Substitutions in an antibody Fv against an Alkalibacterium DUF4359 protein

The starting design is an antibody Fv set against a DUF4359 domain-containing protein from Alkalibacterium, whose sequence here may be a single domain. All structures and binding effects described below come from computation, and none has been measured.

Target: MKKKRAVIVLLLLCSILFLTQPDKDDIYDWLASEQGITQKDDSNEAIVFGLFKKDGKQIQEMFSHYRNTGLFASEEKVFYDENSESFTIRVFGIAGQLIQMEDGFLWDWLN

Starting Fv: VH: QVQLVQSGAEVKKPGESVKVSCKASGYTFAYYPMHWVRQAPGQGLEWMGWIAIFFDSPQYNEKFKGRVTITADKSTSTAYMELSSLRSEDTAVYYCARYRNSTFYWGQGTTVTVSS VL: DIQMTQSPSSLSASVGDRVTITCKASQNVYPLLAWYQQKPGKAPKLLISSYFTLQSGVPSRFSGSGSGTDFTLTISSLQPEDFATYFCQQQYNPRLTFGQGTKVEIK

Co-folded model of the target and the binder:
Amino acid sequence: MKKKRAVIVLLLLCSILFLTQPDKDDIYDWLASEQGITQKDDSNEAIVFGLFKKDGKQIQEMFSHYRNTGLFASEEKVFYDENSESFTIRVFGIAGQLIQMEDGFLWDWLN
Amino acid sequence: QVQLVQSGAEVKKPGESVKVSCKASGYTFAYYPMHWVRQAPGQGLEWMGWIAIFFDSPQYNEKFKGRVTITADKSTSTAYMELSSLRSEDTAVYYCARYRNSTFYWGQGTTVTVSS
Amino acid sequence: DIQMTQSPSSLSASVGDRVTITCKASQNVYPLLAWYQQKPGKAPKLLISSYFTLQSGVPSRFSGSGSGTDFTLTISSLQPEDFATYFCQQQYNPRLTFGQGTKVEIK
Repeated sequence: MKKKRAVIVLLLLCSILFLTQPDKDDIYDWLASEQGITQKDDSNEAIVFGLFKKDGKQIQEMFSHYRNTGLFASEEKVFYDENSESFTIRVFGIAGQLIQMEDGFLWDWLN
Repeated sequence: QVQLVQSGAEVKKPGESVKVSCKASGYTFAYYPMHWVRQAPGQGLEWMGWIAIFFDSPQYNEKFKGRVTITADKSTSTAYMELSSLRSEDTAVYYCARYRNSTFYWGQGTTVTVSS
Repeated sequence: DIQMTQSPSSLSASVGDRVTITCKASQNVYPLLAWYQQKPGKAPKLLISSYFTLQSGVPSRFSGSGSGTDFTLTISSLQPEDFATYFCQQQYNPRLTFGQGTKVEIK
């Protein structure tokens, strides 16, 4: 009875995480709403590549990777600005939430 | 259809420079970075650097910094890689490659031979 | 930089053999690893992209697998056209690094 109940609870939790994990569209919405980073909207280019805007200034995506485990997701994007300075956005998504992260042990372990 | 067409083979002497061109078509040239990668005979691939074309902003592998210059001409959709102070170990095939969607679109390669 | 180490550096096999090539990364890059095939005088051809995804037009005898730092390219039944050099490439870090290559010779 206790073992059967624990298995059912675990399966329900995994199902909830699977159904609530953020997708790439959620990440792009988060970039716009929380980071002020928007894509050029009249392009036939893939959403992952090309030019973006941050605070009215053009930035160029140089690299990105996206990870999805079925339970959580992560994405890292590297941008260059007009001053040849790079910056990296790291986001971790679980249970319908998107959390900005910095580089480090936790990011390396989870990503 | 994406195409990257590189300049022809070069034969050079030690101490000279080489400038390889890579003409792009089939996409918006300035929107994507361009990479340069080389492969010495019988060796693996070695990343030389890249350029953020929109900003004309290159970054180099430290191994080549000081000898390599990566540039782009937006008006002709052409990227360039120039390697100076050539040595015999610079004999290689040089590739341009555009990164998109976890894949590279490769040029055909340019053979550079450095011999006395 | 993320170091990529392949083994073996070369191998010989007969048509029909199962061939495995391994690639070890200096840090966890799972599942962001690609495999390329390169024939003499040609640019590398992508076989398997991140998430062990077989590319369009690549025969199903090619497959990728791995976890953490250890990755394997498998050719289930070697064909004469599979004579080539194979490279892994990590797609985790924008400063690209490649395995040194594995030359596959057909007996």

Numbering runs sequentially along each chain rather than following an antibody scheme. Binder residues are marked VH or VL, and all others belong to the target.

The Fv lies along the target stretch from Q58 to R67. In CDR-H1, the backbones of VH A30 and VH Y31 hydrogen-bond to Q60. VH P33, VH W50 and VH A52 gather around M62, while VH F54 and VH F55 cover a surface that includes L51, Q58 and Y80. VH Y99 and VL P94 rest on F63, VL L32 and VL Y92 on H65, and VL P31 and VL Y51 on R67. Each design is compared with the parent, meaning the best design so far.

1. VH S102Y, in CDR-H3, has a negative predicted effect. The serine has no stable contact with the target, and with tyrosine the complex cannot be placed reliably. The larger ring may be hard to accommodate, but there are no modelled contacts to confirm this.

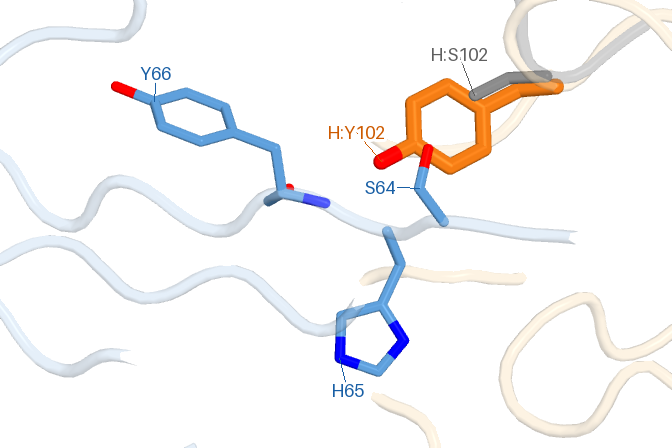
VH S102Y overlaid on the parent's pose near target S64, H65 and Y66, with the old side chain gray, the new one orange and target residues blue. In every panel, a dashed line is a polar contact in that particular model; only those that persist from model to model count as bonds in the text.

2. With VL Y92R, in CDR-L3, predicted affinity increases. The tyrosine lies against H65 and hydrogen-bonds to it through the backbone. Arginine instead forms salt bridges with E76 and D103, at the cost of approaching the like-charged R90. Its long side chain and broad guanidinium group probably suit this acidic patch well enough to outweigh the repulsion. Elsewhere VH F104 gains F63 and VH F54 gains K40, while VH A52 loses M62. This design becomes the parent.

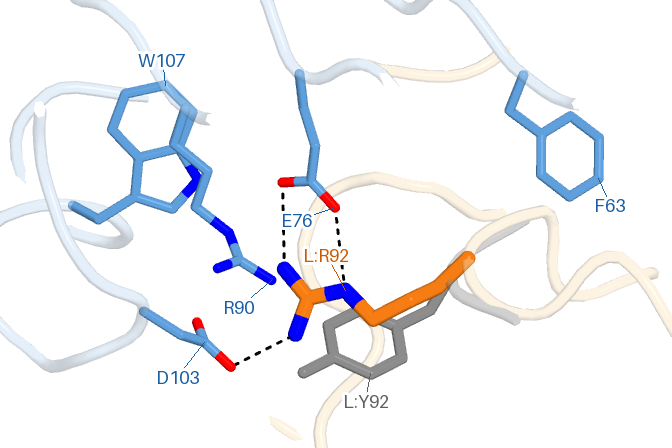
VL Y92R with target F63, E76, R90, D103 and W107, the old binder overlaid on the new pose.

3. Combining VH Y31V, VL Q91I and VL N93M gives a much poorer predicted binder. In the parent, VH Y31 sits against V48 and L51 and makes a backbone hydrogen bond to Q60. VL Q91 contacts F63 and H65, and VL N93 only grazes F63. The variant has no reliable binding mode, and the loss cannot be assigned to any one substitution.

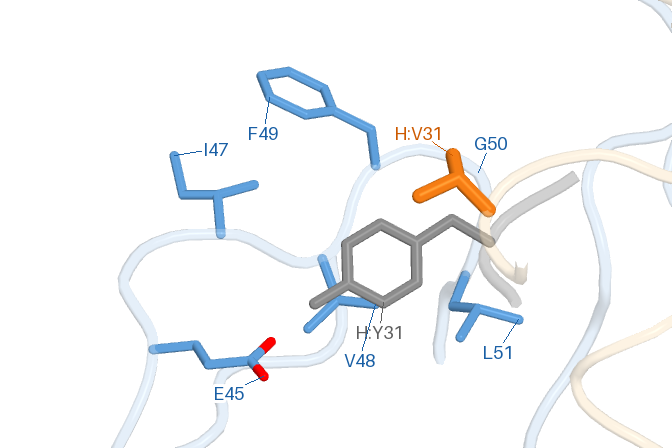
VH Y31V overlaid on the parent's pose, among target E45, V48, F49 and L51.

4. The design with VH Y99W, VL Y30R and VL Y51D comes out behind in the prediction. VL Y30 contacts N111, and arginine keeps that partner while adding salt bridges with E76 and D108. VH W99 stays on F63, its hydrogen bond moving from the backbone of S64 to that of M62. The short VL D51, however, gives up the tyrosine's packing on H65, R67 and N111, and the pose shifts. The lost aromatic surface may cost more than the new charge pairs return, though the effects are not separated.

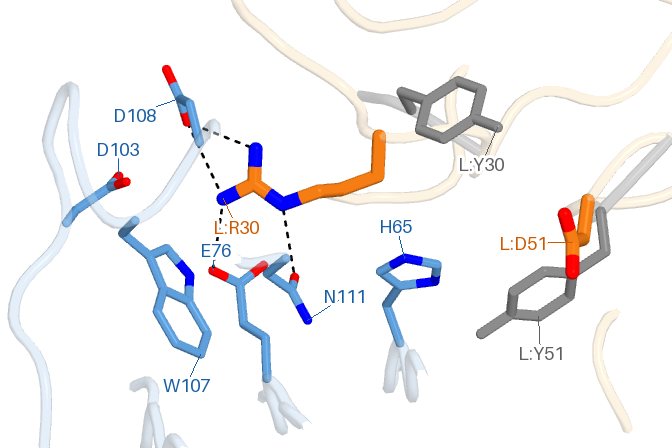
VL Y30R and VL Y51D near target H65, E76, D108 and N111, the old binder overlaid on the new pose.

5. Predicted affinity decreases sharply with VH W50L, VH Y99V and VL R92W. The substitutions shrink the side chain covering M62 and Y80, remove a ring from F63, and take away the charge paired with E76 and D103. No dependable pose emerges, and any of these changes could be responsible.

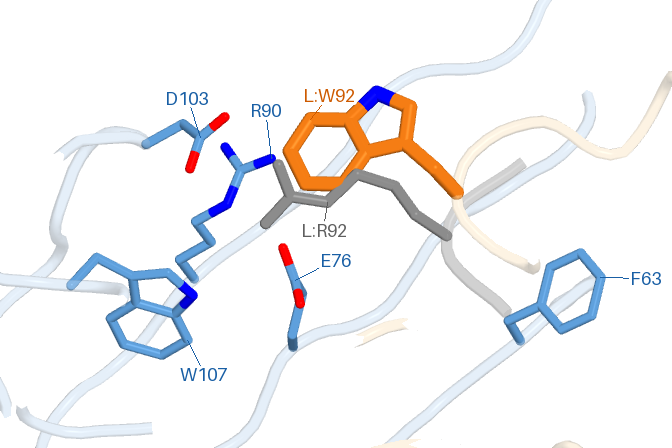
VL R92W beside target F63, E76, R90, D103 and W107.

6. VH Y99L, VH S102L and VH F104Y, all in CDR-H3, together have a negative predicted effect. VH L102 packs against F63, where the serine only brushes S64 and H65. In exchange, positions 99 and 104 of VH both leave F63, and the hydrogen bond to the S64 backbone disappears. The pose moves, taking VH P33 and VH W50 off M62. The new leucine contact seems a poor replacement for this hydrophobic packing.

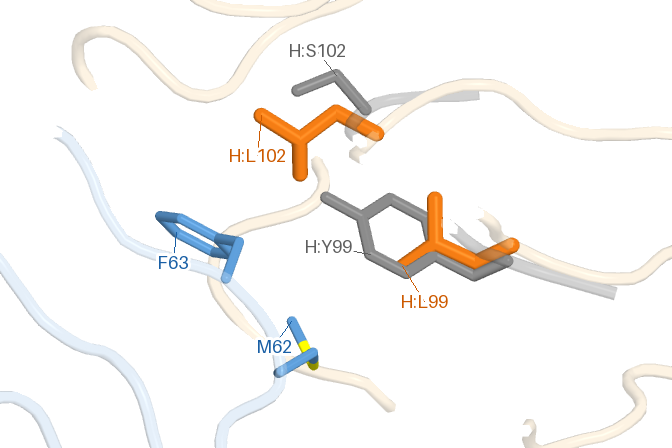
VH Y99L and VH S102L with target M62 and F63, the old binder overlaid on the new pose.

7. VL N28D, VL L32F and VL R92D put the design far behind in the prediction. In the parent, VL N28 hydrogen-bonds to D108, VL L32 lies on H65, and VL R92 pairs with E76 and D103. The variant cannot be placed with confidence. Both aspartates would face acidic residues in the parent's pose, so repulsion is a plausible cause, although the bulkier phenylalanine may also matter.

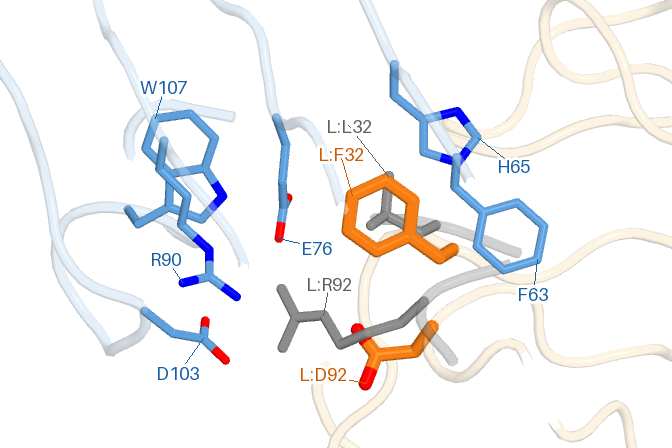
VL R92D and VL L32F near target F63, H65, E76, R90 and D103.

8. VH S102Y, now on the parent carrying VL R92, gives a poorer predicted binder. The serine makes only glancing contact with S64 and H65, whereas tyrosine packs on F63 and hydrogen-bonds to the S64 backbone. VH Y99 loses its own bond to that backbone, and VH P33 and VH F54 lose Q60 and K40 respectively. The ring appears to trade contacts rather than add them.

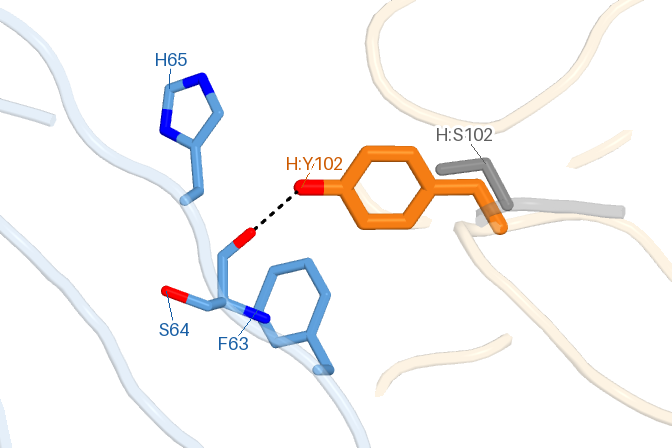
VH S102Y with target F63, S64 and H65, the old binder overlaid on the new pose.

9. Predicted affinity decreases with VL N93E, in CDR-L3. Asparagine and glutamate both just skim F63, and the only other change is a contact gained between VH F55 and D81. The contacts do not explain the result. An unpaired negative charge beside VL R92 and its acidic partners is one possible cost.

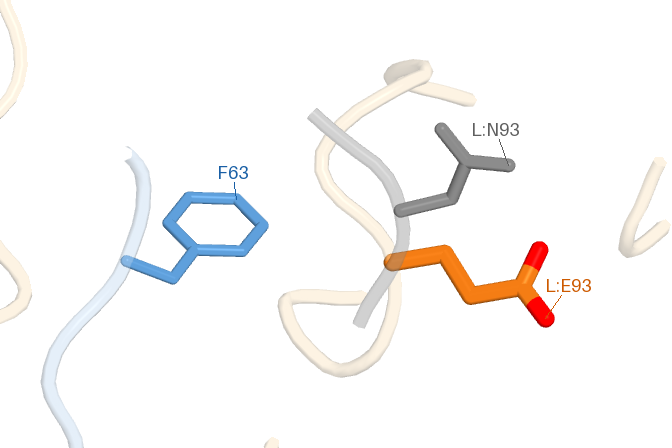
VL N93E next to target F63.

10. The predicted effect of VH S57Y, VL S50R and VL R92T is strongly negative. The serines have only marginal contacts, VH S57 with Y80 and VL S50 with H65, and both are replaced by much larger residues. Threonine has neither the reach nor the charge of arginine for E76 and D103. With no trustworthy pose, crowding and lost charge pairing cannot be told apart.

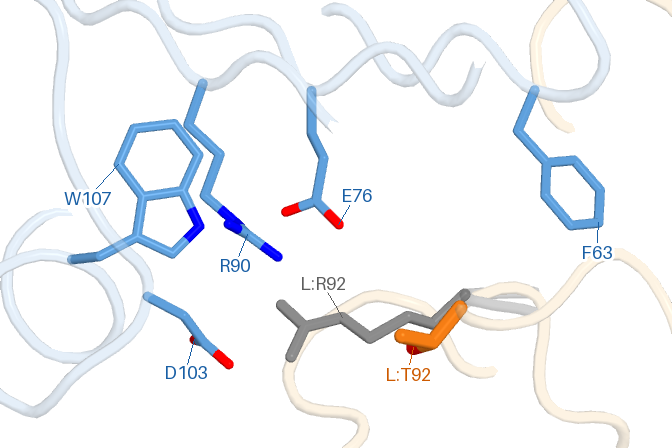
VL R92T overlaid on the parent's pose, near target E76, R90 and D103.

11. VH Q59M, in CDR-H2, yields a much poorer predicted binder. The glutamine sits at the fringe of Y80 and S84, and methionine packs more firmly on Y80. Other contacts appear too, including a hydrogen bond from VH S102 to H65, while VL Q91 loses its backbone bond to H65 and VH P33 leaves Q60. These exchanges do not account for so large a drop. The position may prefer a polar side chain.

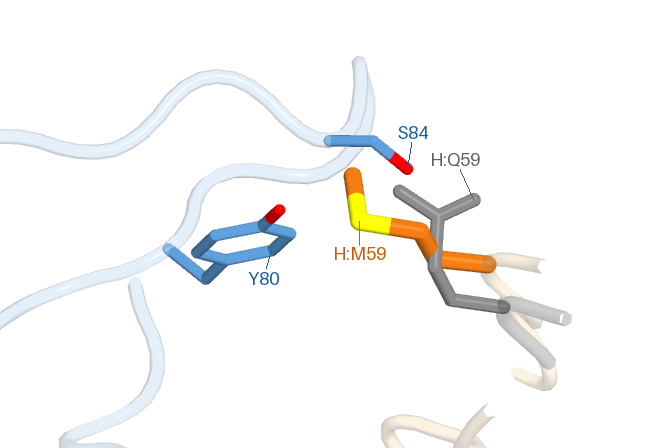
VH Q59M beside target Y80 and S84.

12. VH Y31N, in CDR-H1, comes out about level in the prediction. Asparagine keeps the packing on L51 and the backbone hydrogen bond to Q60, and swaps the ring's contact with V48 for a hydrogen bond to the F49 backbone. The polar contact seems to compensate, suggesting that a ring is not essential here. The parent keeps its tyrosine.

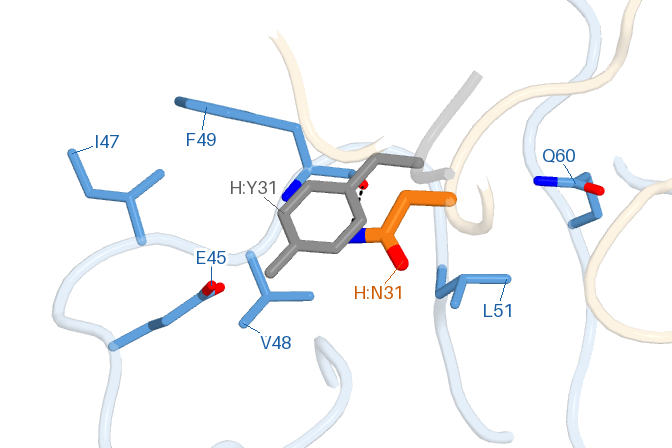
VH Y31N among target V48, F49, L51 and Q60.

13. With VL N28D, VL Y51F and VL R92K, predicted affinity decreases steeply. VL D28 replaces a hydrogen bond to D108 with an unfavorable approach to D103 and D108. VL K92 keeps the salt bridge to D103 and remains near R90, but loses E76. VL F51 contacts F63 and H65, where the tyrosine contacts H65, R67 and N111, and the whole pose shifts. Poorer charge matching is a likely contributor, but this design does not test lysine on its own.

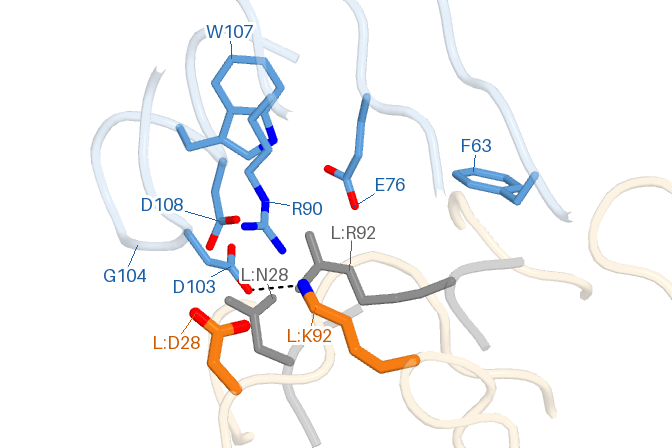
VL R92K and VL N28D with target E76, R90, D103 and D108.

14. VL R92G has a large negative predicted effect. Removing the side chain eliminates the salt bridges with E76 and D103, and the model no longer settles on a pose. As a lone substitution, it gives direct evidence that this arginine matters, although glycine may also loosen CDR-L3.

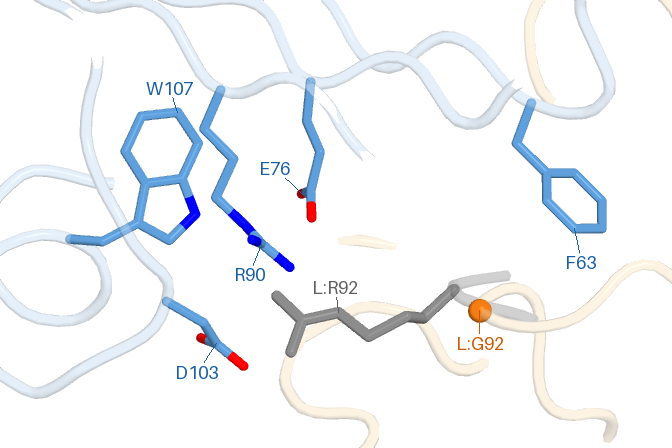
VL R92G near target F63, E76, R90, D103 and W107.

15. VH A52L, VH F55L and VL P31E come out ahead in the prediction. VH A52 has no lasting contact in the parent, and leucine reaches M62 and Y80. VH L55 keeps Q58 and Q60, drops I59, and adds D81 and E82. VL E31 exchanges the proline's contact with N111 for a salt bridge to R67. The pose shifts, bringing VH F54 onto Q60 and moving VH Y99 off F63 and S64. Fuller hydrophobic packing and the new charge pair could both help, but their shares are unknown. All three substitutions carry forward in the new parent.

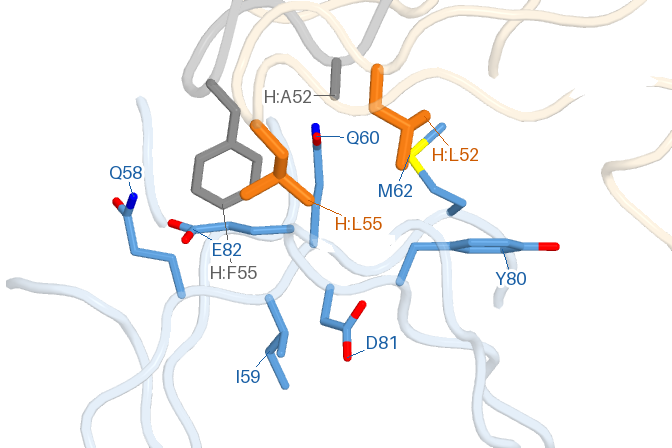
VH F55L and VH A52L with target Q58, Q60, M62, Y80, D81 and E82.

16. On this parent, VH S102Y has a negative predicted effect. The serine makes no persistent contact, and tyrosine adds a hydrogen bond to the S64 backbone. Meanwhile VL L32 loses H65, VL P94 loses M62, and VH S57 loses its bond to the E82 backbone. As in design 8, making room for the ring seems to disturb other parts of the interface.

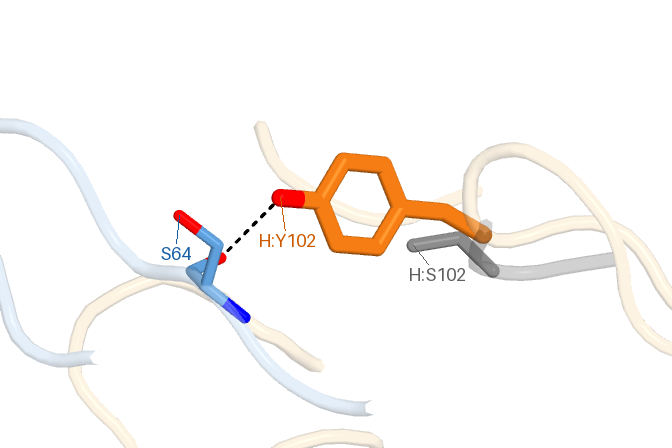
VH S102Y next to target S64.

17. VH F54L, in CDR-H2, is a poorer predicted binder. Phenylalanine spans K40, L51, Q58 and Q60, while leucine retains only L51. Although VH Y99 regains F63, VL L32 and VL R92 lose it, and VH Y31 leaves L51. A broad, flat ring probably covers this surface better than a smaller branched side chain.

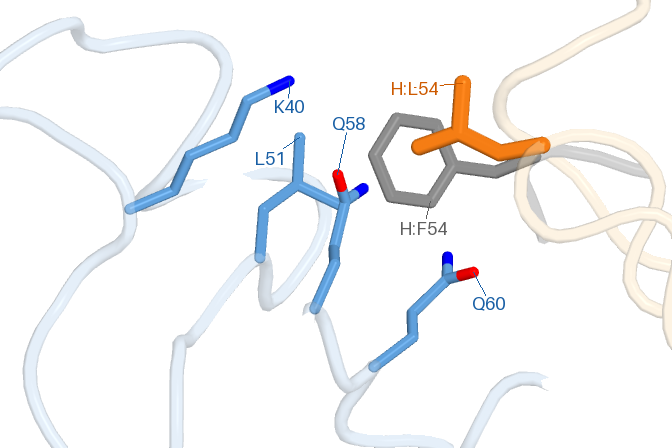
VH F54L among target K40, L51, Q58 and Q60.

18. Predicted affinity decreases with VH Q59M, VH Y99W and VH S102Y. Methionine forfeits the glutamine's hydrogen bond to the S84 backbone and only grazes that residue. From positions with no stable contact in the parent, VH W99 reaches F63 and VH Y102 bonds to the S64 backbone. VL L32 loses F63 and H65, and VL R92 loses F63. Since VH Q59M and VH S102Y each lose ground alone, the tryptophan's own effect remains unclear.

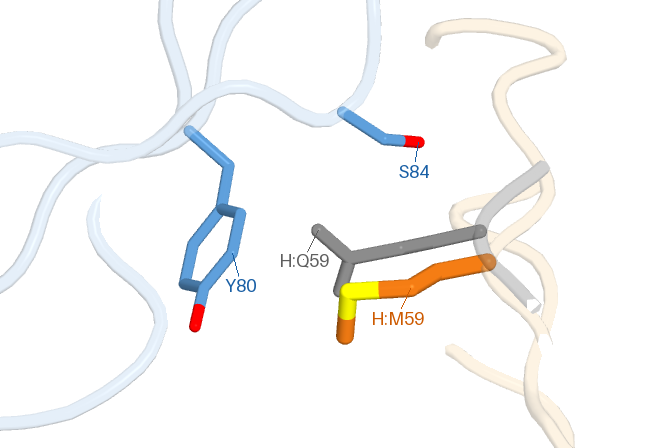
VH Q59M with target Y80 and S84.

The best design overall is design 15, carrying VH A52L, VH F55L, VL P31E and VL Y92R. It is a far better predicted binder than the start, and its modelled interface is moderately confident.

Final Fv: VH: QVQLVQSGAEVKKPGESVKVSCKASGYTFAYYPMHWVRQAPGQGLEWMGWILIFLDSPQYNEKFKGRVTITADKSTSTAYMELSSLRSEDTAVYYCARYRNSTFYWGQGTTVTVSS VL: DIQMTQSPSSLSASVGDRVTITCKASQNVYELLAWYQQKPGKAPKLLISSYFTLQSGVPSRFSGSGSGTDFTLTISSLQPEDFATYFCQQQRNPRLTFGQGTKVEIK

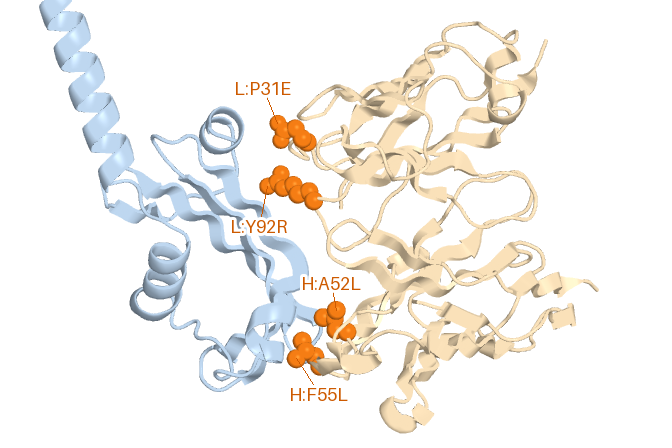
The whole final complex, with the target pale blue, the binder pale orange and side chains that differ from the start shown as orange spheres.

On the VL side, the predictions favor charges that complement the target. The best-supported choice is arginine at VL 92, pairing with E76 and D103. Glutamate at VL 31 pairs with R67, though it is only tested in combination. VL N28 offers D108 a neutral hydrogen-bonding partner, VL Y30 bonds to E76 and W107, and VL Y51 bonds to H65. VL L32 and VL P94 supply nonpolar surface for F63.

On the VH side, the predictions favor hydrophobic cover for M62 and Y80 from VH W50 and VH L52, an aromatic ring at VH 54 across K40, L51, Q58 and Q60, and leucine beside it at VH 55. The polar VH S57 and VH Q59 hydrogen-bond around S84, and VH R100 bonds to the backbone of V48, F49 and E61. VH 31 accepts tyrosine or asparagine, both keeping the backbone bond to Q60.

The predictions argue against replacing VL R92, placing acidic residues at VL 93 or, less certainly, VL 28, shrinking VH F54 to leucine, and putting methionine at VH 59 or tyrosine at VH 102. A new contact is worth judging by what it displaces, since several designs gain one locally and still fall behind in the prediction.